The target is a DUF302 domain-containing protein from Rhodocyclales. Its site is mostly helical, a nonpolar patch bordered by charged side chains, and the binder is a nanobody (VHH). Nothing here is measured: structures and outcomes alike are computed predictions.

Target sequence: MEHRIESSQAQAEICFQFEAFAQRLGFTVLAVHDLGESMLRRGRAFDEAGVVYSLVSWPVVDVLLEHDPALVSCLPWRFAVYTRAGVSWLSFQPLQVPADTPPRLQGLLATVEEKLLQLADGLR

Starting nanobody: QVQLAETGGGLVQPGGARTLSCAASESLDGIIFMGWYRQAPGKPRELVAEIEGDGRLHYGDSLKGRFTISRDNAANTVNLQMNNLAPEDTALYYCNAFVDRDDQFYLYWGQGTQVTVSS

Predicted complex (target, then binder):
Amino acid sequence: MEHRIESSQAQAEICFQFEAFAQRLGFTVLAVHDLGESMLRRGRAFDEAGVVYSLVSWPVVDVLLEHDPALVSCLPWRFAVYTRAGVSWLSFQPLQVPADTPPRLQGLLATVEEKLLQLADGLR
Amino acid sequence: QVQLAETGGGLVQPGGARTLSCAASESLDGIIFMGWYRQAPGKPRELVAEIEGDGRLHYGDSLKGRFTISRDNAANTVNLQMNNLAPEDTALYYCNAFVDRDDQFYLYWGQGTQVTVSS
């Protein structure tokens, strides 16, 4: 289930803080995709900000790939920081894994989802 | 830094029994799971047994009640009781622990202890 959380901070300030907050919760930022800027560079009128972070938790990745290397196709986690009508928003989805993924790994992924909620809460 | 130390490996006769023990160098809080894996020569590493922080147990499919995992919280150890050992159980046995502490995930592995079942 996607999570969407309103923030009182300016989107640029959230982005400035993002990597430090993610690192404190054990996430590594692998990539930053500024899609809002990309829209403008394509010549499209776009008055909102839209940034997507690709994240991993390396210990969790180790466990998932030890179980099944094919789970690499489900990685990384994505976390968006964007604006809508001048209001800053944070959004992310839990990792989408096959339904036959063992319950012990699904439980671990639920714990990661809780940490992503903590990340969003710290950036509100 | 937490370290895991396995003991109890060695040479054993077919049909014999062994208890492997894994001790953590300090008390672990936030345990998500602890467990045992094994790797035989030329084979991928496989789950043997795992105990979750809430006490739920998981066993690898090929072990069929011959192996029992338990945890002693007071001693910071996880033990693997292995019964009716056969040559196919010959492997390097690794302990691991996955914990959530200080808002971080950690995965620890031991160095492994060899169990050899002579034919």

Numbering runs sequentially along each chain, without an antibody scheme. At the start, binder Phe98, Phe105 and Leu107 in CDR3 cover the patch around target Pro59, Val60, Val63 and Leu108. Binder Arg45, Glu50 and Asp100 form salt bridges with target Glu66, Arg104 and Lys115, respectively. Each step mutates the parent, meaning the best design so far.

## Step 1: H58S and Q104R

For this binder, H58S with Q104R is predicted to be roughly binding-neutral. In CDR2, His58 lies against target Arg104, which the smaller serine hardly reaches. In CDR3, Gln104 hydrogen-bonds to the backbone of target Gln23 and Arg24; arginine keeps the first bond and replaces the second with packing. Neither mutation is kept.

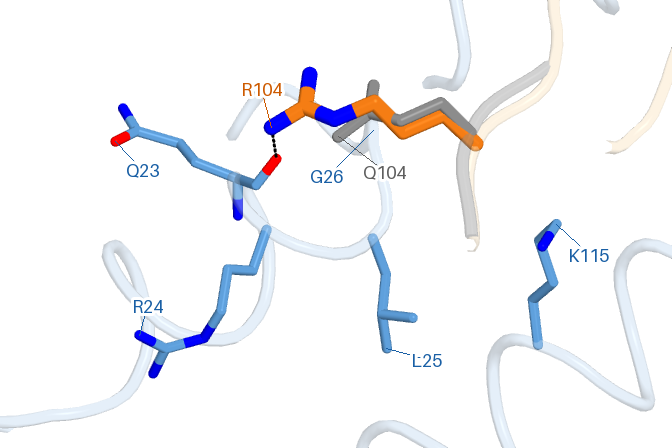
Q104R, with the old side chain in gray, the new one in orange, and target Gln23, Arg24, Leu25 and Gly26 in blue. Dashes in these pictures mark polar contacts in a single prediction; some don't hold up in repeat predictions, and the text doesn't count them.

## Step 2: D103S

Upon D103S, the modelled complex forms about as readily. Binder Asp103 rests on target Leu25 and makes a backbone hydrogen bond to target Lys115. Serine keeps only the bond, which suggests that the Leu25 contact is dispensable. The parent stays.

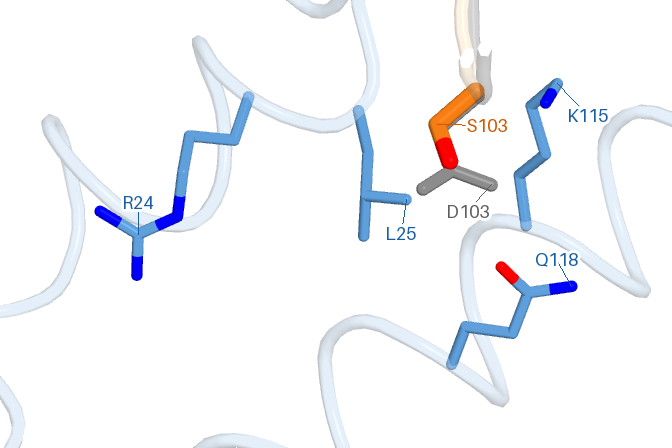
D103S beside target Arg24, Leu25, Lys115 and Gln118.

## Step 3: H58E and Y106L

Per the model, binding after H58E and Y106L moves sharply downward from the parent. Binder His58 had packed against target Arg104, while Tyr106 only grazed target Pro59. The variant cannot be placed reliably on the target, so no new contacts explain the loss or separate the mutations. Both are dropped.

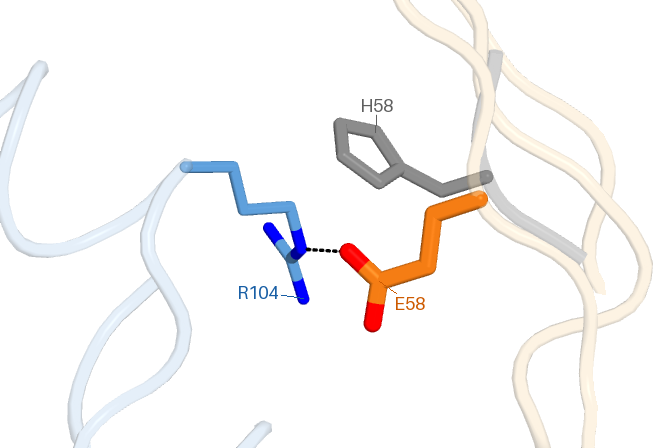
H58E beside target Arg104.

## Step 4: I32F

There is reason to expect that I32F makes binding neither stronger nor weaker. Ile32 in CDR1 scarcely reaches target Leu108, whereas phenylalanine meets both Leu108 and Thr111. Binder Phe105 also gains contact with Leu108. The added packing brings no evident benefit, and the mutation is left behind.

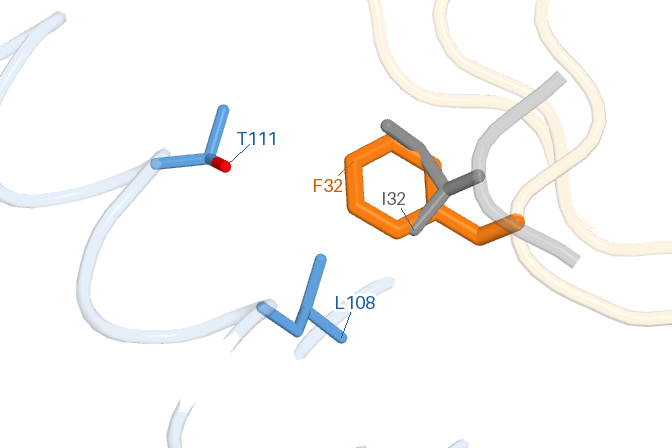
I32F next to target Leu108 and Thr111.

## Step 5: H58Y and D103S

For this binder, H58Y with D103S is predicted to help binding. Tyr58 keeps histidine's contact with target Arg104 and extends to target Pro103, although binder Glu50 stops packing on that arginine. Ser103 again gives up target Leu25 and keeps the backbone bond to Lys115. Since D103S alone is neutral, the tyrosine probably supplies the gain, its broad ring suiting both proline and arginine. This variant becomes the parent.

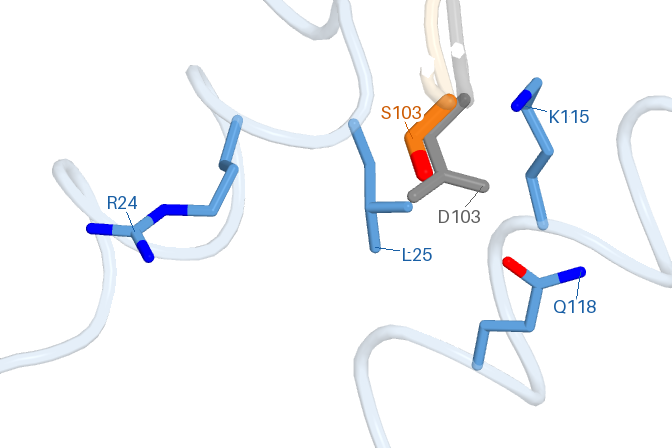
D103S among target Arg24, Leu25, Lys115 and Gln118.

## Step 6: Y58E and S103W

Upon Y58E and S103W, the complex is predicted to form far less readily. Glu58 only brushes target Pro102 and Arg104, and binder Leu47 loses its packing on that arginine while Glu50 regains it. Trp103 reaches target Leu25 and Gln118 but lacks serine's backbone bond to Lys115. Either the missing ring or the missing bond could be costly, and the parent stands.

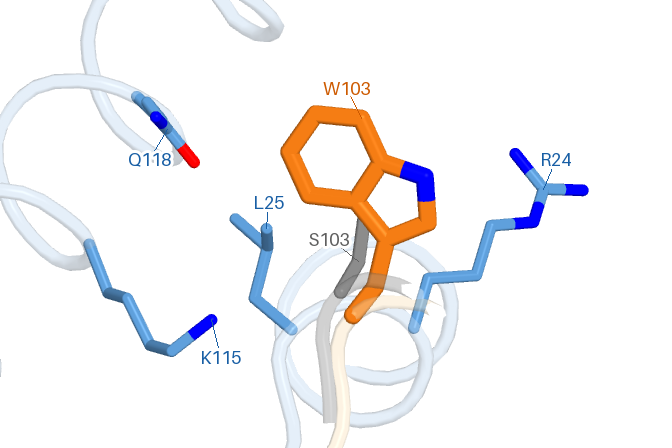
S103W with target Arg24, Leu25, Lys115 and Gln118.

## Step 7: L107F

Per the model, binding after L107F moves steeply downward. Binder Leu107 sits on target Val63; phenylalanine retains this contact and adds target Asp62, while binder Glu50 again packs on target Arg104. These contacts do not explain the drop, though a bulky ring may fit poorly beside the aspartate. Leucine stays.

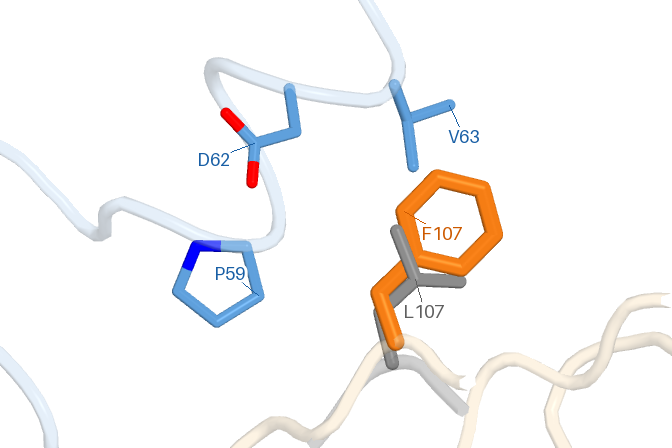
L107F near target Pro59, Asp62 and Val63.

## Step 8: D100M and F105L

There is reason to expect that D100M with F105L makes binding much weaker. In the parent, Asp100 pairs with target Lys115, and Phe105 spans target Pro59, Val60, Thr111, Val112 and Lys115. The variant has no dependable bound arrangement. Methionine cannot form the salt bridge and leucine offers less surface, but this step cannot tell which matters. Neither is carried forward.

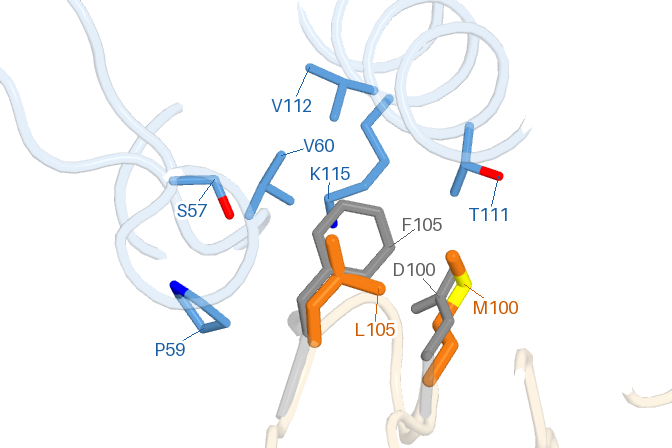
F105L and D100M with target Pro59, Val60, Thr111, Val112 and Lys115.

## Step 9: F98I and Q104E

For this binder, F98I with Q104E is predicted to hinder binding severely. Ile98 keeps target Leu108 but loses phenylalanine's reach to Pro59, Val60 and Val63. Glu104 lies against target Gly26 without glutamine's bonds to the Gln23 and Arg24 backbone, plausibly because a carboxylate cannot donate hydrogen bonds. New packing by binder Ile32 and Phe33 on target Leu108, and by Glu50 on target Arg104, does not compensate. The parent is unchanged.

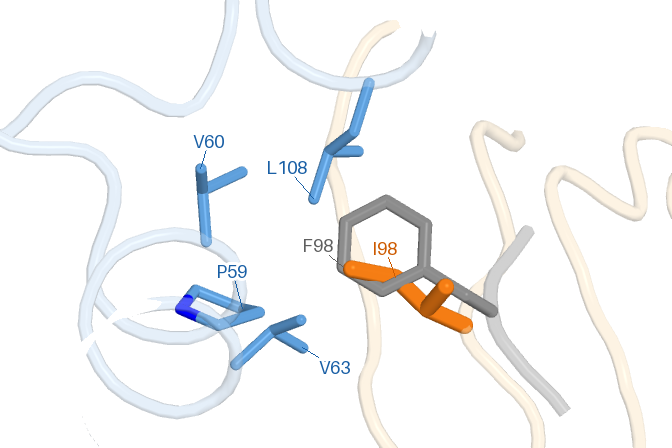
F98I facing target Pro59, Val60, Val63 and Leu108.

## Step 10: F98W and D102E

Upon F98W and D102E, the modelled complex forms much less readily. Binder Phe98 had covered the nonpolar patch, while Asp102 only skimmed target Arg24. Tryptophan may be too large here, but with two mutations and no trustworthy placement of the variant, that remains a guess. Both are discarded.

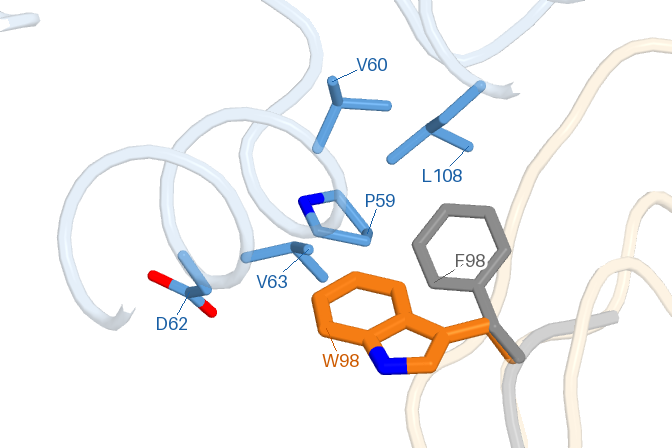
F98W, with the variant laid onto the parent's pose, near target Pro59, Val60, Asp62, Val63 and Leu108.

## Step 11: Y58E

Per the model, binding after Y58E alone moves far downward. Tyrosine's packing on target Pro103 and Arg104 shrinks to a marginal touch on the arginine, and no salt bridge appears despite the opposite charges. Serine also makes little contact yet is tolerated in step 1, so the charge itself may be unfavorable, perhaps because binder Glu50 already pairs with that arginine. Tyr58 stays.

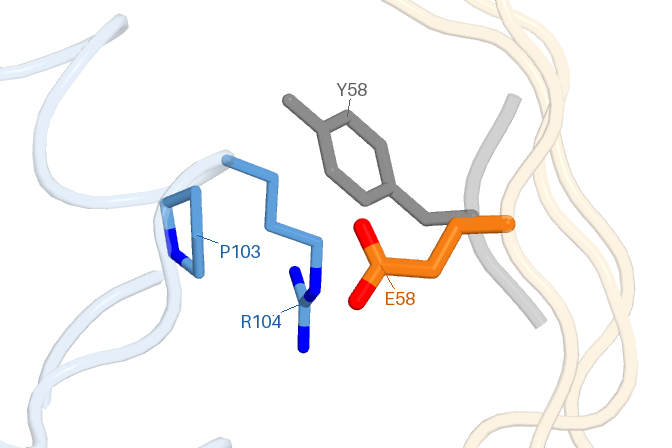
Y58E beside target Pro103 and Arg104.

## Step 12: Y106K

There is reason to expect that Y106K leaves binding about as strong as before. Tyrosine and lysine both make only glancing contact with target Pro59, consistent with a peripheral position. Binder Leu107 comes away from target Val63 without apparent cost. The parent is retained.

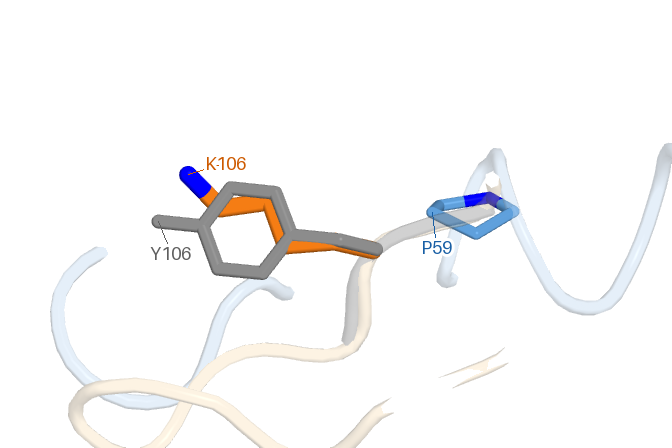
Y106K near target Pro59.

## Step 13: F105L

For this binder, F105L is computed to be essentially binding-neutral. Leucine holds on to target Lys115 but gives up Pro59, Val60, Thr111 and Val112, so the ring seems less important than its wide footprint suggests. This points to D100M, alone or in combination, as the source of the loss in step 8. The parent does not change.

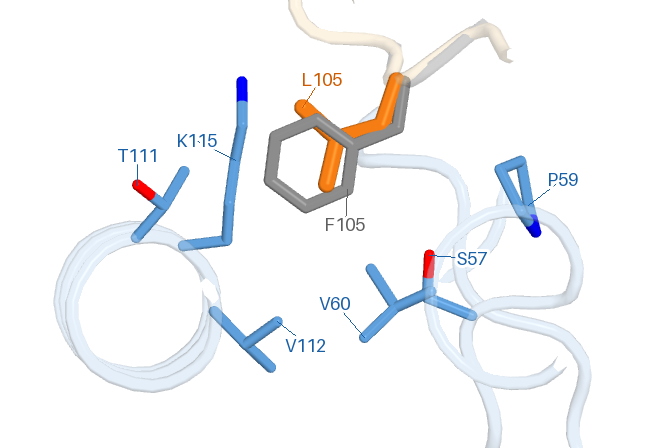
F105L among target Pro59, Val60, Thr111, Val112 and Lys115.

## Step 14: F98M and Q104R

Upon F98M and Q104R, the complex is predicted to form more readily. Met98 keeps target Pro59 and Val60 while releasing Val63 and Leu108, and binder Leu107 gains Pro59. The binder's new Arg104 retains the bond to the target Gln23 backbone, loses the one to Arg24 and lies against Gly26. Flexible methionine may let the loop settle more comfortably, but neither mutation is tested alone. Both pass into the new parent.

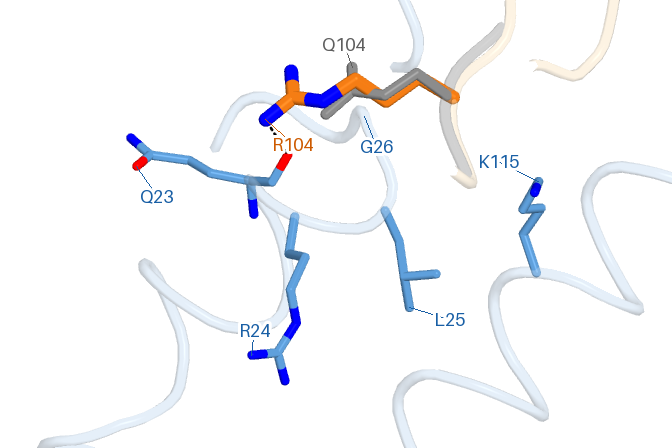
Q104R alongside target Gln23, Arg24, Leu25 and Gly26.

## Step 15: R104Q and L107V

Per the model, binding after R104Q and L107V moves strongly downward. Gln104 trades target Gly26 for a renewed bond to the Arg24 backbone. Val107 hardly reaches target Pro59, where leucine covered both Pro59 and Val63. Binder Phe33 and Tyr37 lose target Val63 and Glu66, respectively, although Met98 gains target Leu108 and Ser103 gains Leu25. The shorter valine may loosen this flank, but the reversion could contribute too. Neither is kept.

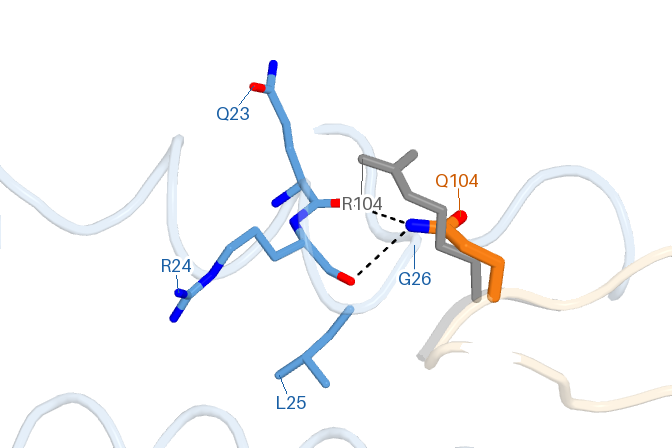
R104Q beside target Gln23, Arg24, Leu25 and Gly26.

## Step 16: M98L and S103L

There is reason to expect that M98L with S103L makes binding weaker. Leu98 meets target Leu108 in place of Pro59 and Val60, much as isoleucine does in step 9. Leu103 preserves the backbone bond to target Lys115 and adds Leu25. Shorter reach at binder position 98 is a plausible cause, though not an isolated one. The parent stands.

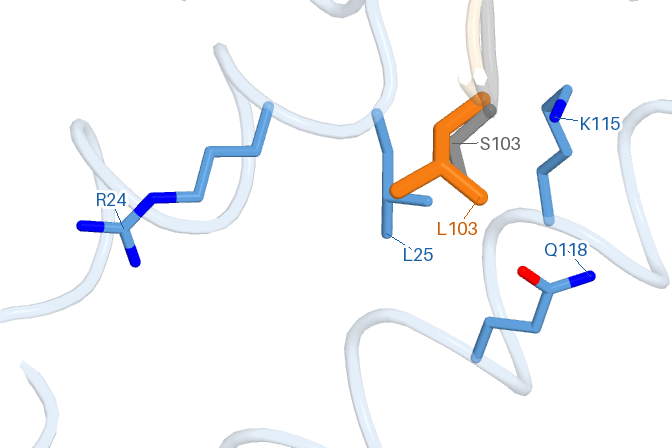
S103L near target Arg24, Leu25, Lys115 and Gln118.

## Step 17: F105L

For this binder, now carrying Met98 and Arg104, F105L is predicted to help binding. Leucine keeps target Thr111 and Lys115 and releases Pro59, Val60 and Val112. Meanwhile, binder Met98 gains target Leu108, and binder Arg104 packs against target Arg24. The same mutation is neutral in step 13, so the smaller side chain may be giving its changed neighbors room to settle. This variant becomes the parent.

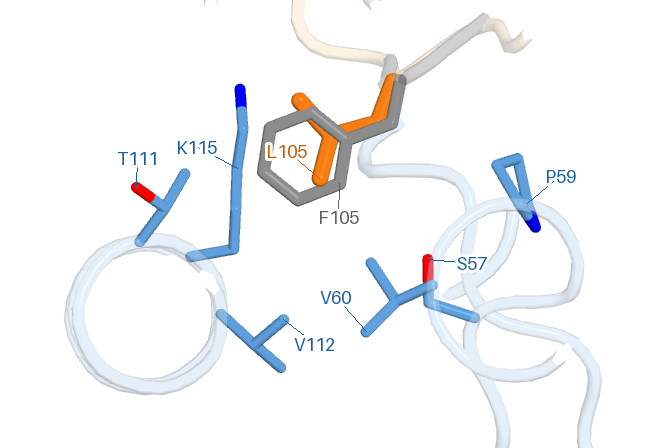
F105L with target Ser57, Pro59, Val60, Thr111, Val112 and Lys115.

## Step 18: S103Y and L105Y

Upon S103Y and L105Y, the modelled complex forms less readily. Tyr103 adds target Leu25 and keeps the backbone bond to Lys115. Tyr105 extends to target Pro59, Val60 and Val112 and hydrogen-bonds to Thr111 and the Val112 backbone. However, binder Met98 loses target Val60 and binder Leu107 loses Pro59. Crowding or the burial of a hydroxyl may outweigh the new contacts, though either tyrosine could be responsible. Both are dropped.

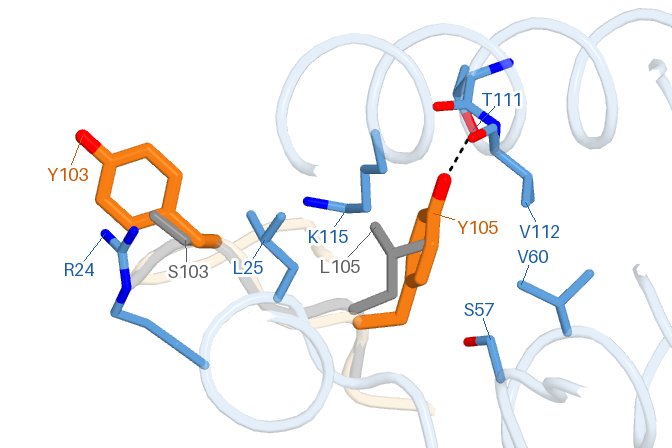
L105Y and S103Y with target Leu25, Val60, Thr111, Val112 and Lys115.

## The resulting design

The best design overall comes from step 17. It carries H58Y, F98M, D103S, Q104R and F105L, and is predicted to bind far better than the starting nanobody.

Final sequence: QVQLAETGGGLVQPGGARTLSCAASESLDGIIFMGWYRQAPGKPRELVAEIEGDGRLYYGDSLKGRFTISRDNAANTVNLQMNNLAPEDTALYYCNAMVDRDSRLYLYWGQGTQVTVSS

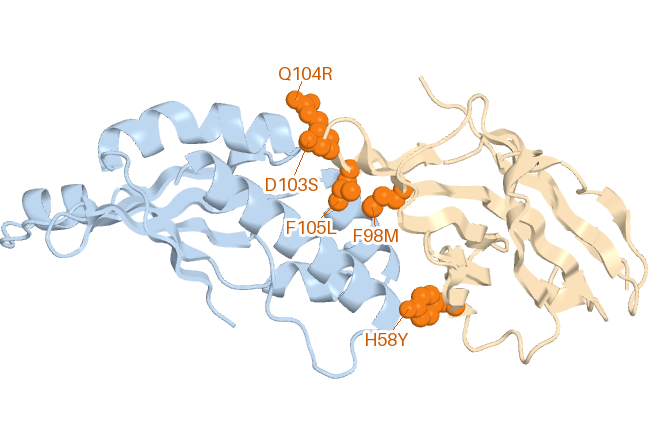
The whole final complex, with the target in pale blue, the binder in pale orange and the side chains that differ from the start as orange spheres.

## What the target wants

Over the target's nonpolar patch, the predictions favor medium-sized hydrophobic side chains that fit together: binder Met98 on Pro59, Val60 and Leu108, Leu107 on Pro59 and Val63, and, once binder Met98 and Arg104 are present, Leu105 on Thr111 and Lys115.

Around the rim, they favor an aromatic Tyr58 against target Pro103 and Arg104, a small residue at binder position 103 that preserves the backbone bond to target Lys115, and a hydrogen-bond donor at binder position 104 facing the target Gln23 and Arg24 backbone. The salt bridges from binder Arg45, Glu50 and Asp100 persist in the final design, although only Asp100 is probed.

The predictions argue most directly against glutamate at binder position 58 and phenylalanine at 107. Paired mutations also cast doubt on removing the charge at 100, on isoleucine, leucine or tryptophan at 98, on bulk at 103, and on glutamate at 104, tyrosine at 105 or valine at 107. Extra contact alone is a poor guide, and each side chain is best judged together with its neighbors.